Side-chain changes in a minibinder against a YgjP-like metallopeptidase domain

The target was a YgjP-like metallopeptidase domain-containing protein from unclassified Elusimicrobiota.

Target sequence: MIRLVSDVKLFLQALSREFPDVFSPPQPRRLARKACAAGEPALRGEAREKFAERVAHWSGKMGVRANQIRIKDQKSLWGSCSVQGNLNFNWRIIMAPEGIVDYIVIHELAHLLEMNHSPRFWRHVEAWCPDWRTHRGWLRANSGFLRALRYRNMLINK

Starting binder sequence: PSEEENEKLKEEGRKNLDALIEYFKGEVKELMKNFKEGSLGWEILKALYDSAEERDVDNIKWITFMVLMSD

Every structure and effect described here came from computational prediction, and none was measured.

1. We begin with S70Q, in the binder's C-terminal loop, where serine made a backbone hydrogen bond to target K9 and lay against L149 and Y151. The binder's predicted hold on the target was essentially unchanged. Glutamine kept K9 and L149 and traded Y151 for a hydrogen bond to the backbone of target R150, apparently an even exchange. The starting design remained the baseline.

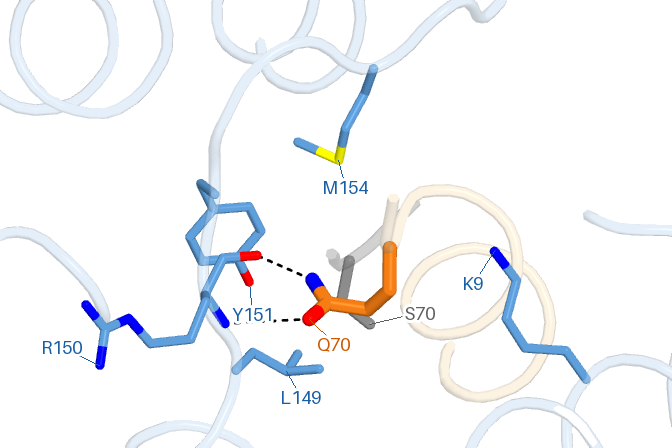
S70Q near target K9, L149, R150 and Y151, with the old side chain gray, the new one orange and target residues blue. Dashes in these pictures mark polar contacts in a single prediction; a bond that most other predictions lack is treated as absent in the text.

2. Next came I44M, L48R and W62F together. In the binder's third helix, I44 touched target F145 and L48 touched L12; in the fourth, W62 touched A96 and P97. The predicted grip was far looser than before. The variant could not be placed reliably on the target, so its contacts were unknown. Arginine's charge may have been costly on a hydrophobic surface, but no change was tested alone.

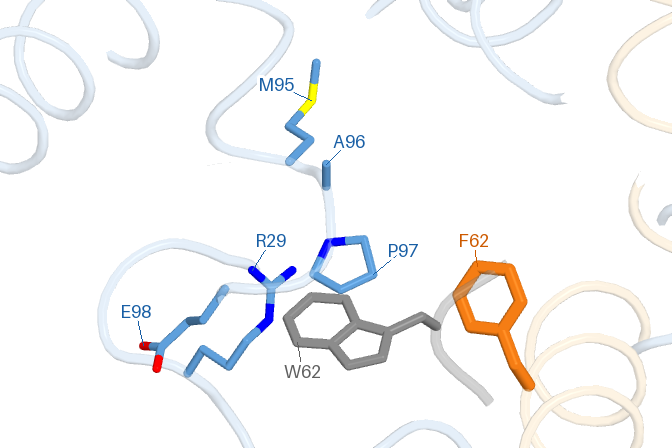
W62F near target M95, A96 and P97, with the variant laid onto the earlier design's pose.

3. E43K reversed a charge in the binder's third helix, where glutamate rested on target F145. Predicted recognition of the target was poorer than in the baseline. Lysine found no lasting contact, and binder M66 came away from target M95. A positive charge may have been unwelcome beside this arginine-rich stretch of the target.

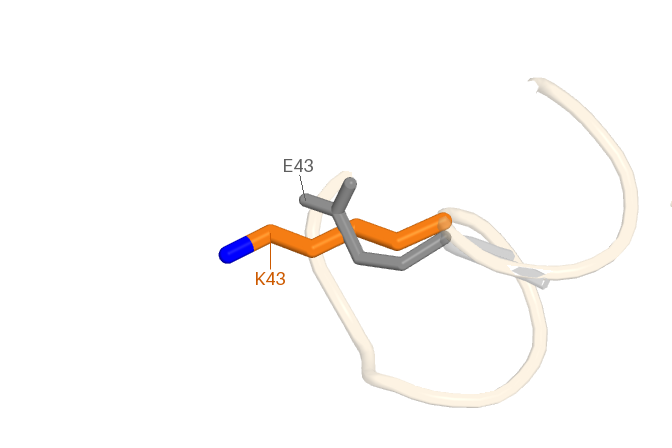
E43K, with the old binder laid onto the new pose and no target residue close enough to draw.

4. Y23E and E27L both lay in the binder's second helix, where Y23 grazed target L15 and E27 leaned on F11. This binder was predicted to underperform the baseline. Leucine still met F11, but the new glutamate had no stable partner, and binder K10 and R14 lost their salt bridges to target E18. An acid probably suited the surface near L15 poorly, though leucine could also have contributed.

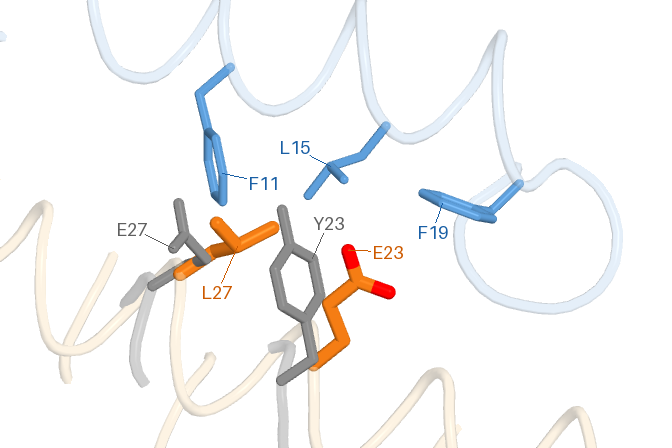
Y23E and E27L near target F11, L15 and F19.

5. E43D shortened the binder glutamate that lay on target F145, keeping its charge. The modelled hold stayed about the same, and the baseline stood. Aspartate only brushed F145, which suggested that this contact mattered little and that the earlier lysine's problem had been its charge.

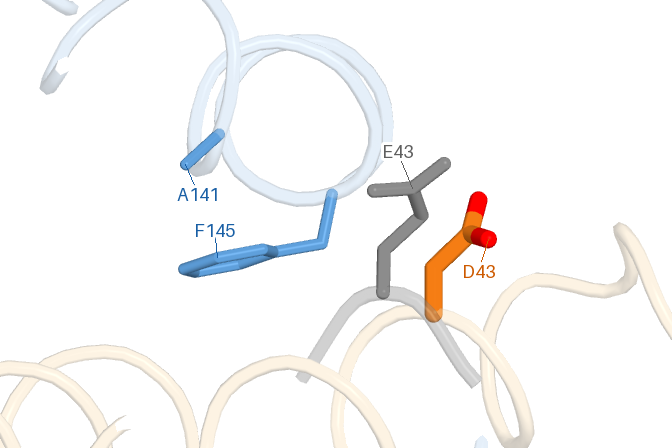
E43D near target A141 and F145.

6. M69Q put an amide at the end of the binder's fourth helix, where methionine touched target C36. The predicted grip was scarcely tighter or looser than before. Glutamine hardly reached C36, while binder F65 picked up target R33. The methionine contact seemed dispensable, but the change was not kept.

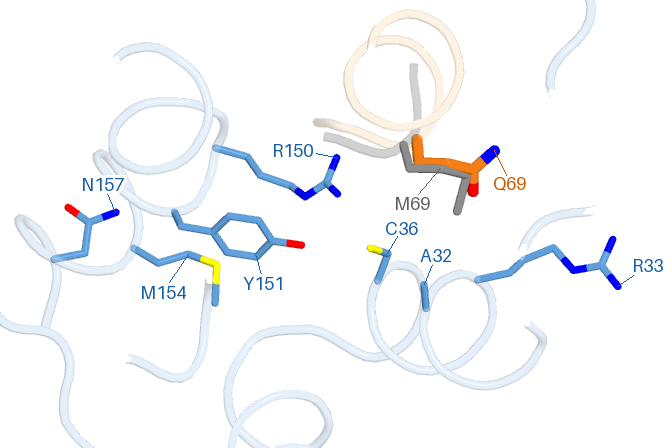
M69Q near target A32, R33 and C36.

7. Y23W and F65V enlarged one binder side chain and shrank another. Y23 had only grazed target L15, and F65, in the fourth helix, sat on P25. Predicted recognition improved over the baseline. Tryptophan settled against target L15 and F19, valine met P28, and binder K61 and T64 now reached P25. The larger ring plausibly covered more hydrophobic surface, while valine may have let the helix approach the proline-rich loop. The credit could not be divided, and both changes entered the baseline.

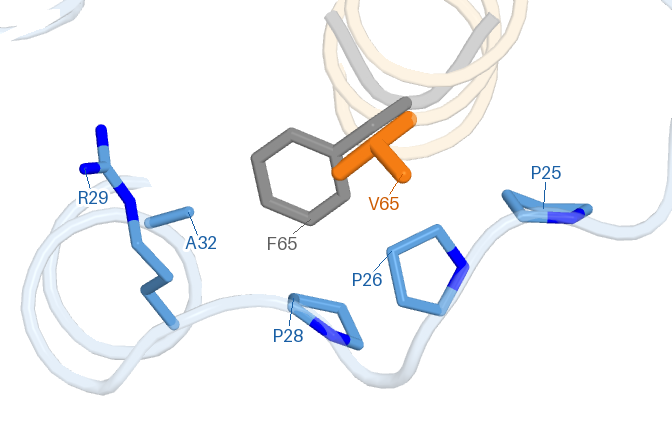
F65V near target P25, P26 and P28.

8. N59V replaced an asparagine in the binder's fourth helix that hydrogen-bonded to target W138 and N142. The variant was predicted to fall short of the baseline. Valine, whose side chain cannot form hydrogen bonds, engaged neither residue, and losing those polar links was the likely cost.

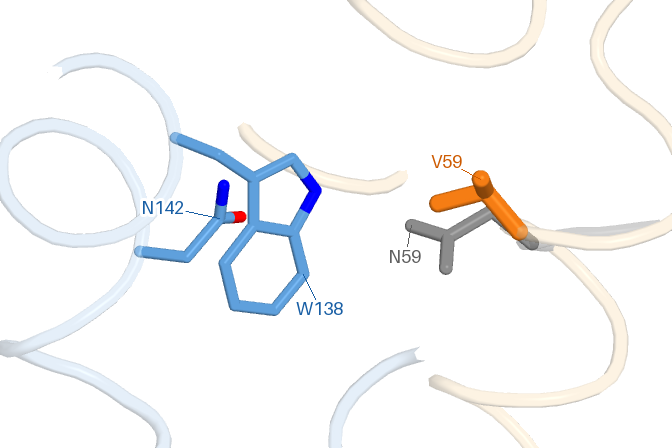
N59V near target W138 and N142.

9. K61I, V65F and M66F all fell in the binder's fourth helix. K61 lay along target F23, P25 and P26, V65 met P28, and M66 met M95. The predicted hold was weaker. Isoleucine kept F23 and P26 but lost P25, as did binder T64. F65 still reached P28, while F66 only skimmed target M95 and F145. Stiffer side chains may have fitted this face less well, though no single change could be blamed.

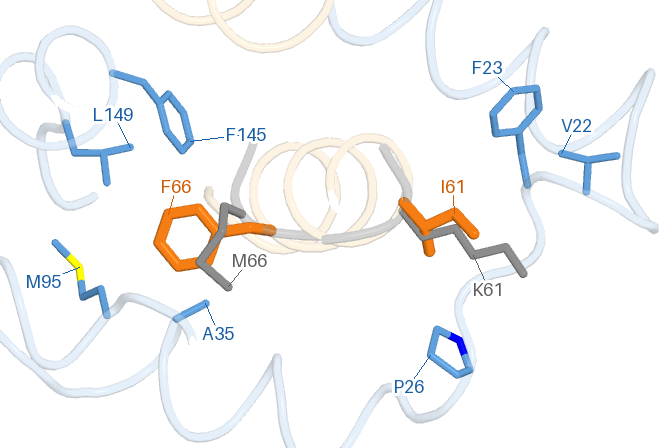
K61I and M66F near target F23, P26, M95 and F145.

10. A47Q lengthened a small residue in the binder's third helix that sat against target F145. The modelled grip was looser than before. Glutamine kept F145 and added a hydrogen bond to the backbone of target A141, but binder E43 lost F145 and K61 lost target P25. The extra bulk perhaps disturbed the fit by more than the new bond repaid.

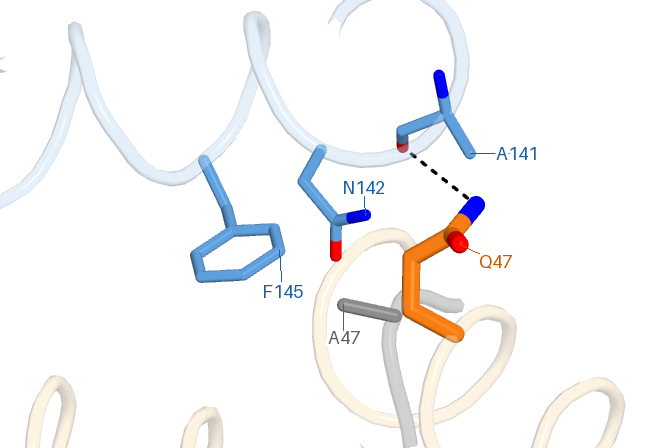
A47Q near target A141, N142 and F145.

11. S70Q returned, now on the baseline carrying W23 and V65. The binder's serine again had a backbone hydrogen bond to target K9 and touched L149 and Y151. This time, predicted recognition improved. Glutamine made the same contacts as in the first variant, including the bond to the backbone of target R150, so those alone did not explain the difference. Binder M66 also gained target F145, and the benefit may have depended on how the altered fourth helix sat. S70Q was carried forward.

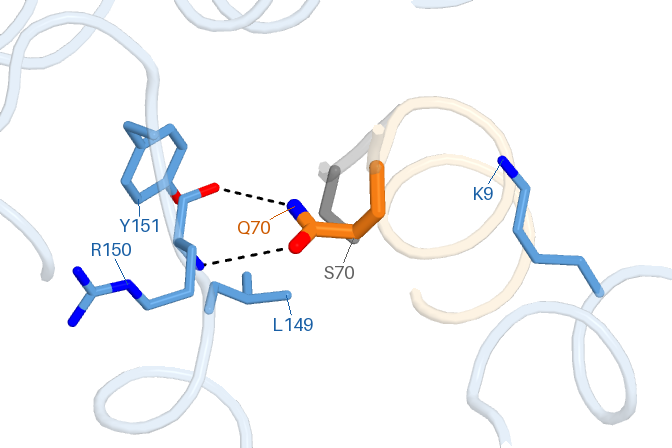
S70Q near target K9, L149, R150 and Y151.

12. N59H offered another polar side chain where the binder's asparagine bonded to target W138 and N142. The binder was predicted to perform far below the baseline. Histidine touched both residues and kept a hydrogen bond to N142, but not to W138. The contacts hardly explained so large a drop, although together with the valine result they suggested a need for asparagine's particular size and bonding geometry.

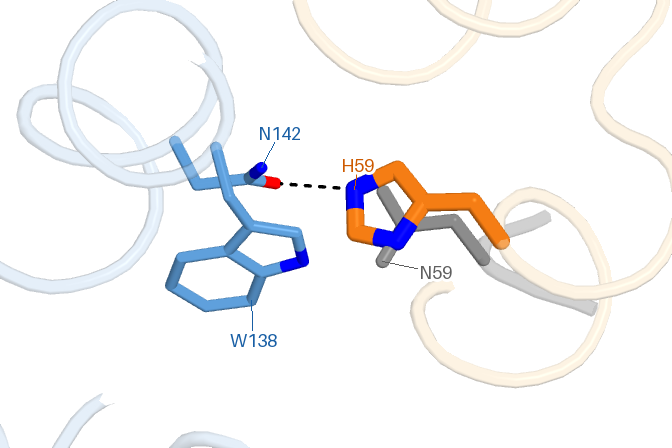
N59H near target W138 and N142.

13. L31I moved a side-chain branch in the binder's second helix, where leucine lay against target F11. The predicted hold was stronger. Isoleucine still met F11; elsewhere, binder K61 gained a hydrogen bond to the backbone of target D21, while V28 lost F11 and W23 lost F19. These mixed shifts gave no clear reason for the gain, though a subtly better fit was possible. L31I joined the baseline.

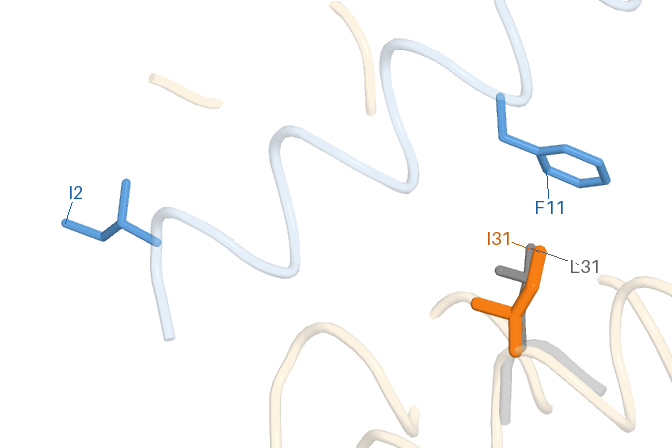
L31I near target I2 and F11.

14. E27K, I44L and L68I spanned three binder helices. E27 by now just brushed target F11, I44 rested on F145, and L68 lay against K9 and Q13. The predicted grip was much looser than before. Lysine reached F11 and leucine kept F145, while isoleucine touched target L12 and Q13 and made a backbone hydrogen bond to K9. Binder T64, however, lost target L12 and P25. Altered branching may have upset close packing, but the added positive charge could not be ruled out.

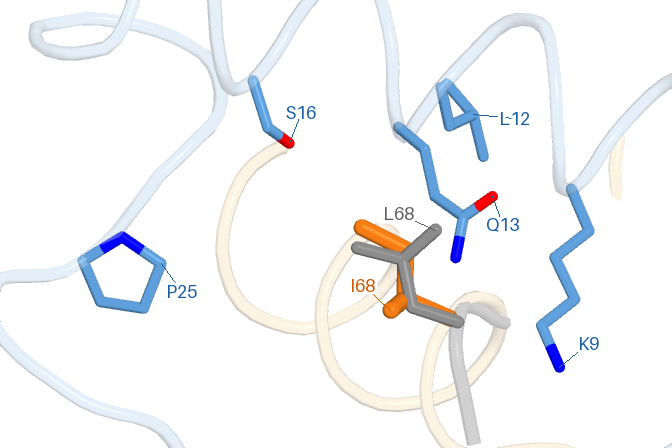
L68I near target K9, L12 and Q13.

15. I31F, V65F and Q70D revisited three binder positions. I31 touched target F11, and V65 touched P25, P26 and P28. Q70 met K9 and L149 and bonded to the backbone of R150. Predicted recognition was far poorer than in the baseline. F31 spread across target R3, D7 and F11, but F65 kept only P28, and aspartate gave up the R150 bond for contact with Y151. The losses at the proline-rich loop and R150 were plausible causes, though the three changes could not be separated.

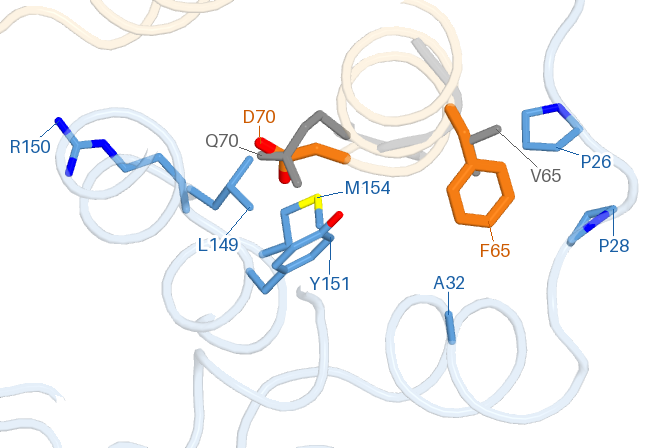
V65F and Q70D near target P26, P28, L149, R150 and Y151.

16. E54A removed a charge from the binder's third helix, at a glutamate with no persistent target contact. The binder was predicted to perform like the baseline. Alanine also stayed clear of the target, which probably explained the indifference, and the change was not adopted.

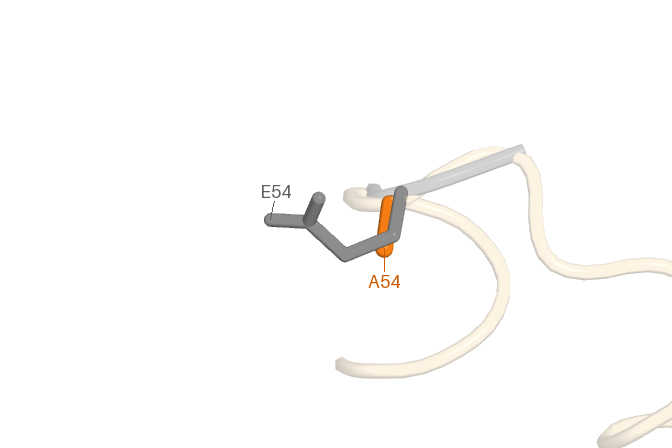
E54A, with no target residue close enough to draw.

17. E27Q, D50S and E54A removed three acids from the binder. E27 grazed target F11, D50 in the third helix grazed A141, and E54 had no regular partner. The predicted hold was stronger. Glutamine now lay against F11, serine still only brushed A141, and alanine remained out of contact. Binder N34 also gained target I2, and K61 gained S24. Since E54A alone had been neutral, the gain probably involved E27Q, D50S or the combination; a neutral amide may have suited F11's ring better than an acid. All three changes were kept.

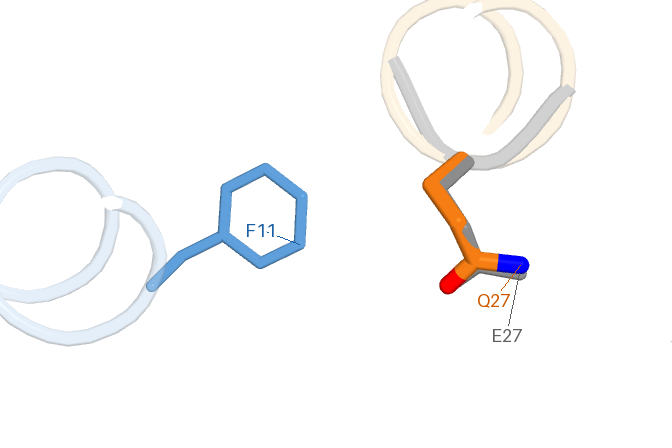
E27Q near target F11.

That variant was the best overall, carrying Y23W, E27Q, L31I, D50S, E54A, F65V and S70Q. Its interface was modelled with confidence, and its predicted binding was far better than that of the starting design.

Final binder sequence: PSEEENEKLKEEGRKNLDALIEWFKGQVKEIMKNFKEGSLGWEILKALYSSAEARDVDNIKWITVMVLMQD

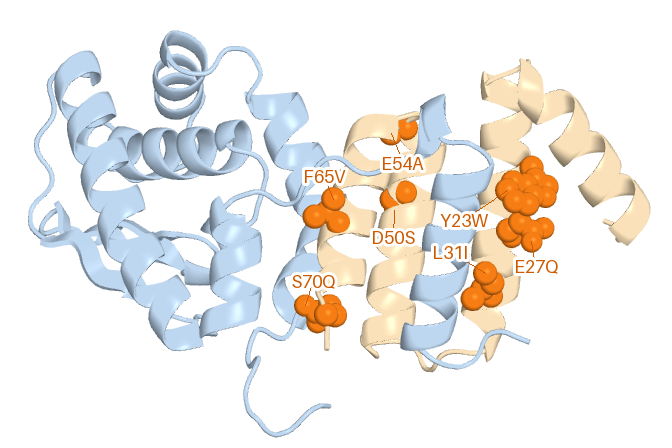
The final complex, with the target pale blue, the binder pale orange and side chains that differ from the start as orange spheres.

So what did this target want? The predictions favored broad hydrophobic coverage. Binder L20, W23, F24 and I31 covered the patch formed by target F11, L15, F19 and F23, while I44, A47, W62, I63, M66 and V67 gathered around target F145. Binder L48, T64 and V67 met target L12. Among the side chains tested singly, isoleucine was preferred at binder position 31 and small alanine at 47. Tryptophan at 23, compact valine at 65 against the proline-rich loop, and neutral residues at 27 and 50 were favored only as parts of combinations.

The favored polar contacts were specific: asparagine at binder position 59 for target W138 and N142, and glutamine at 70 for the backbone of target R150, the latter helping only once W23 and V65 were present. Binder K10 and R14 kept their salt bridges to target E18, while positions 54 and 69 tolerated the single changes tried.

The predictions argued against lysine at binder position 43, glutamine at 47, and valine or histidine at 59. Less certainly, because the changes came in groups, they discouraged new charges against hydrophobic patches, a return to phenylalanine at 65, and reshaping the packing residues at 44, 62, 66 and 68.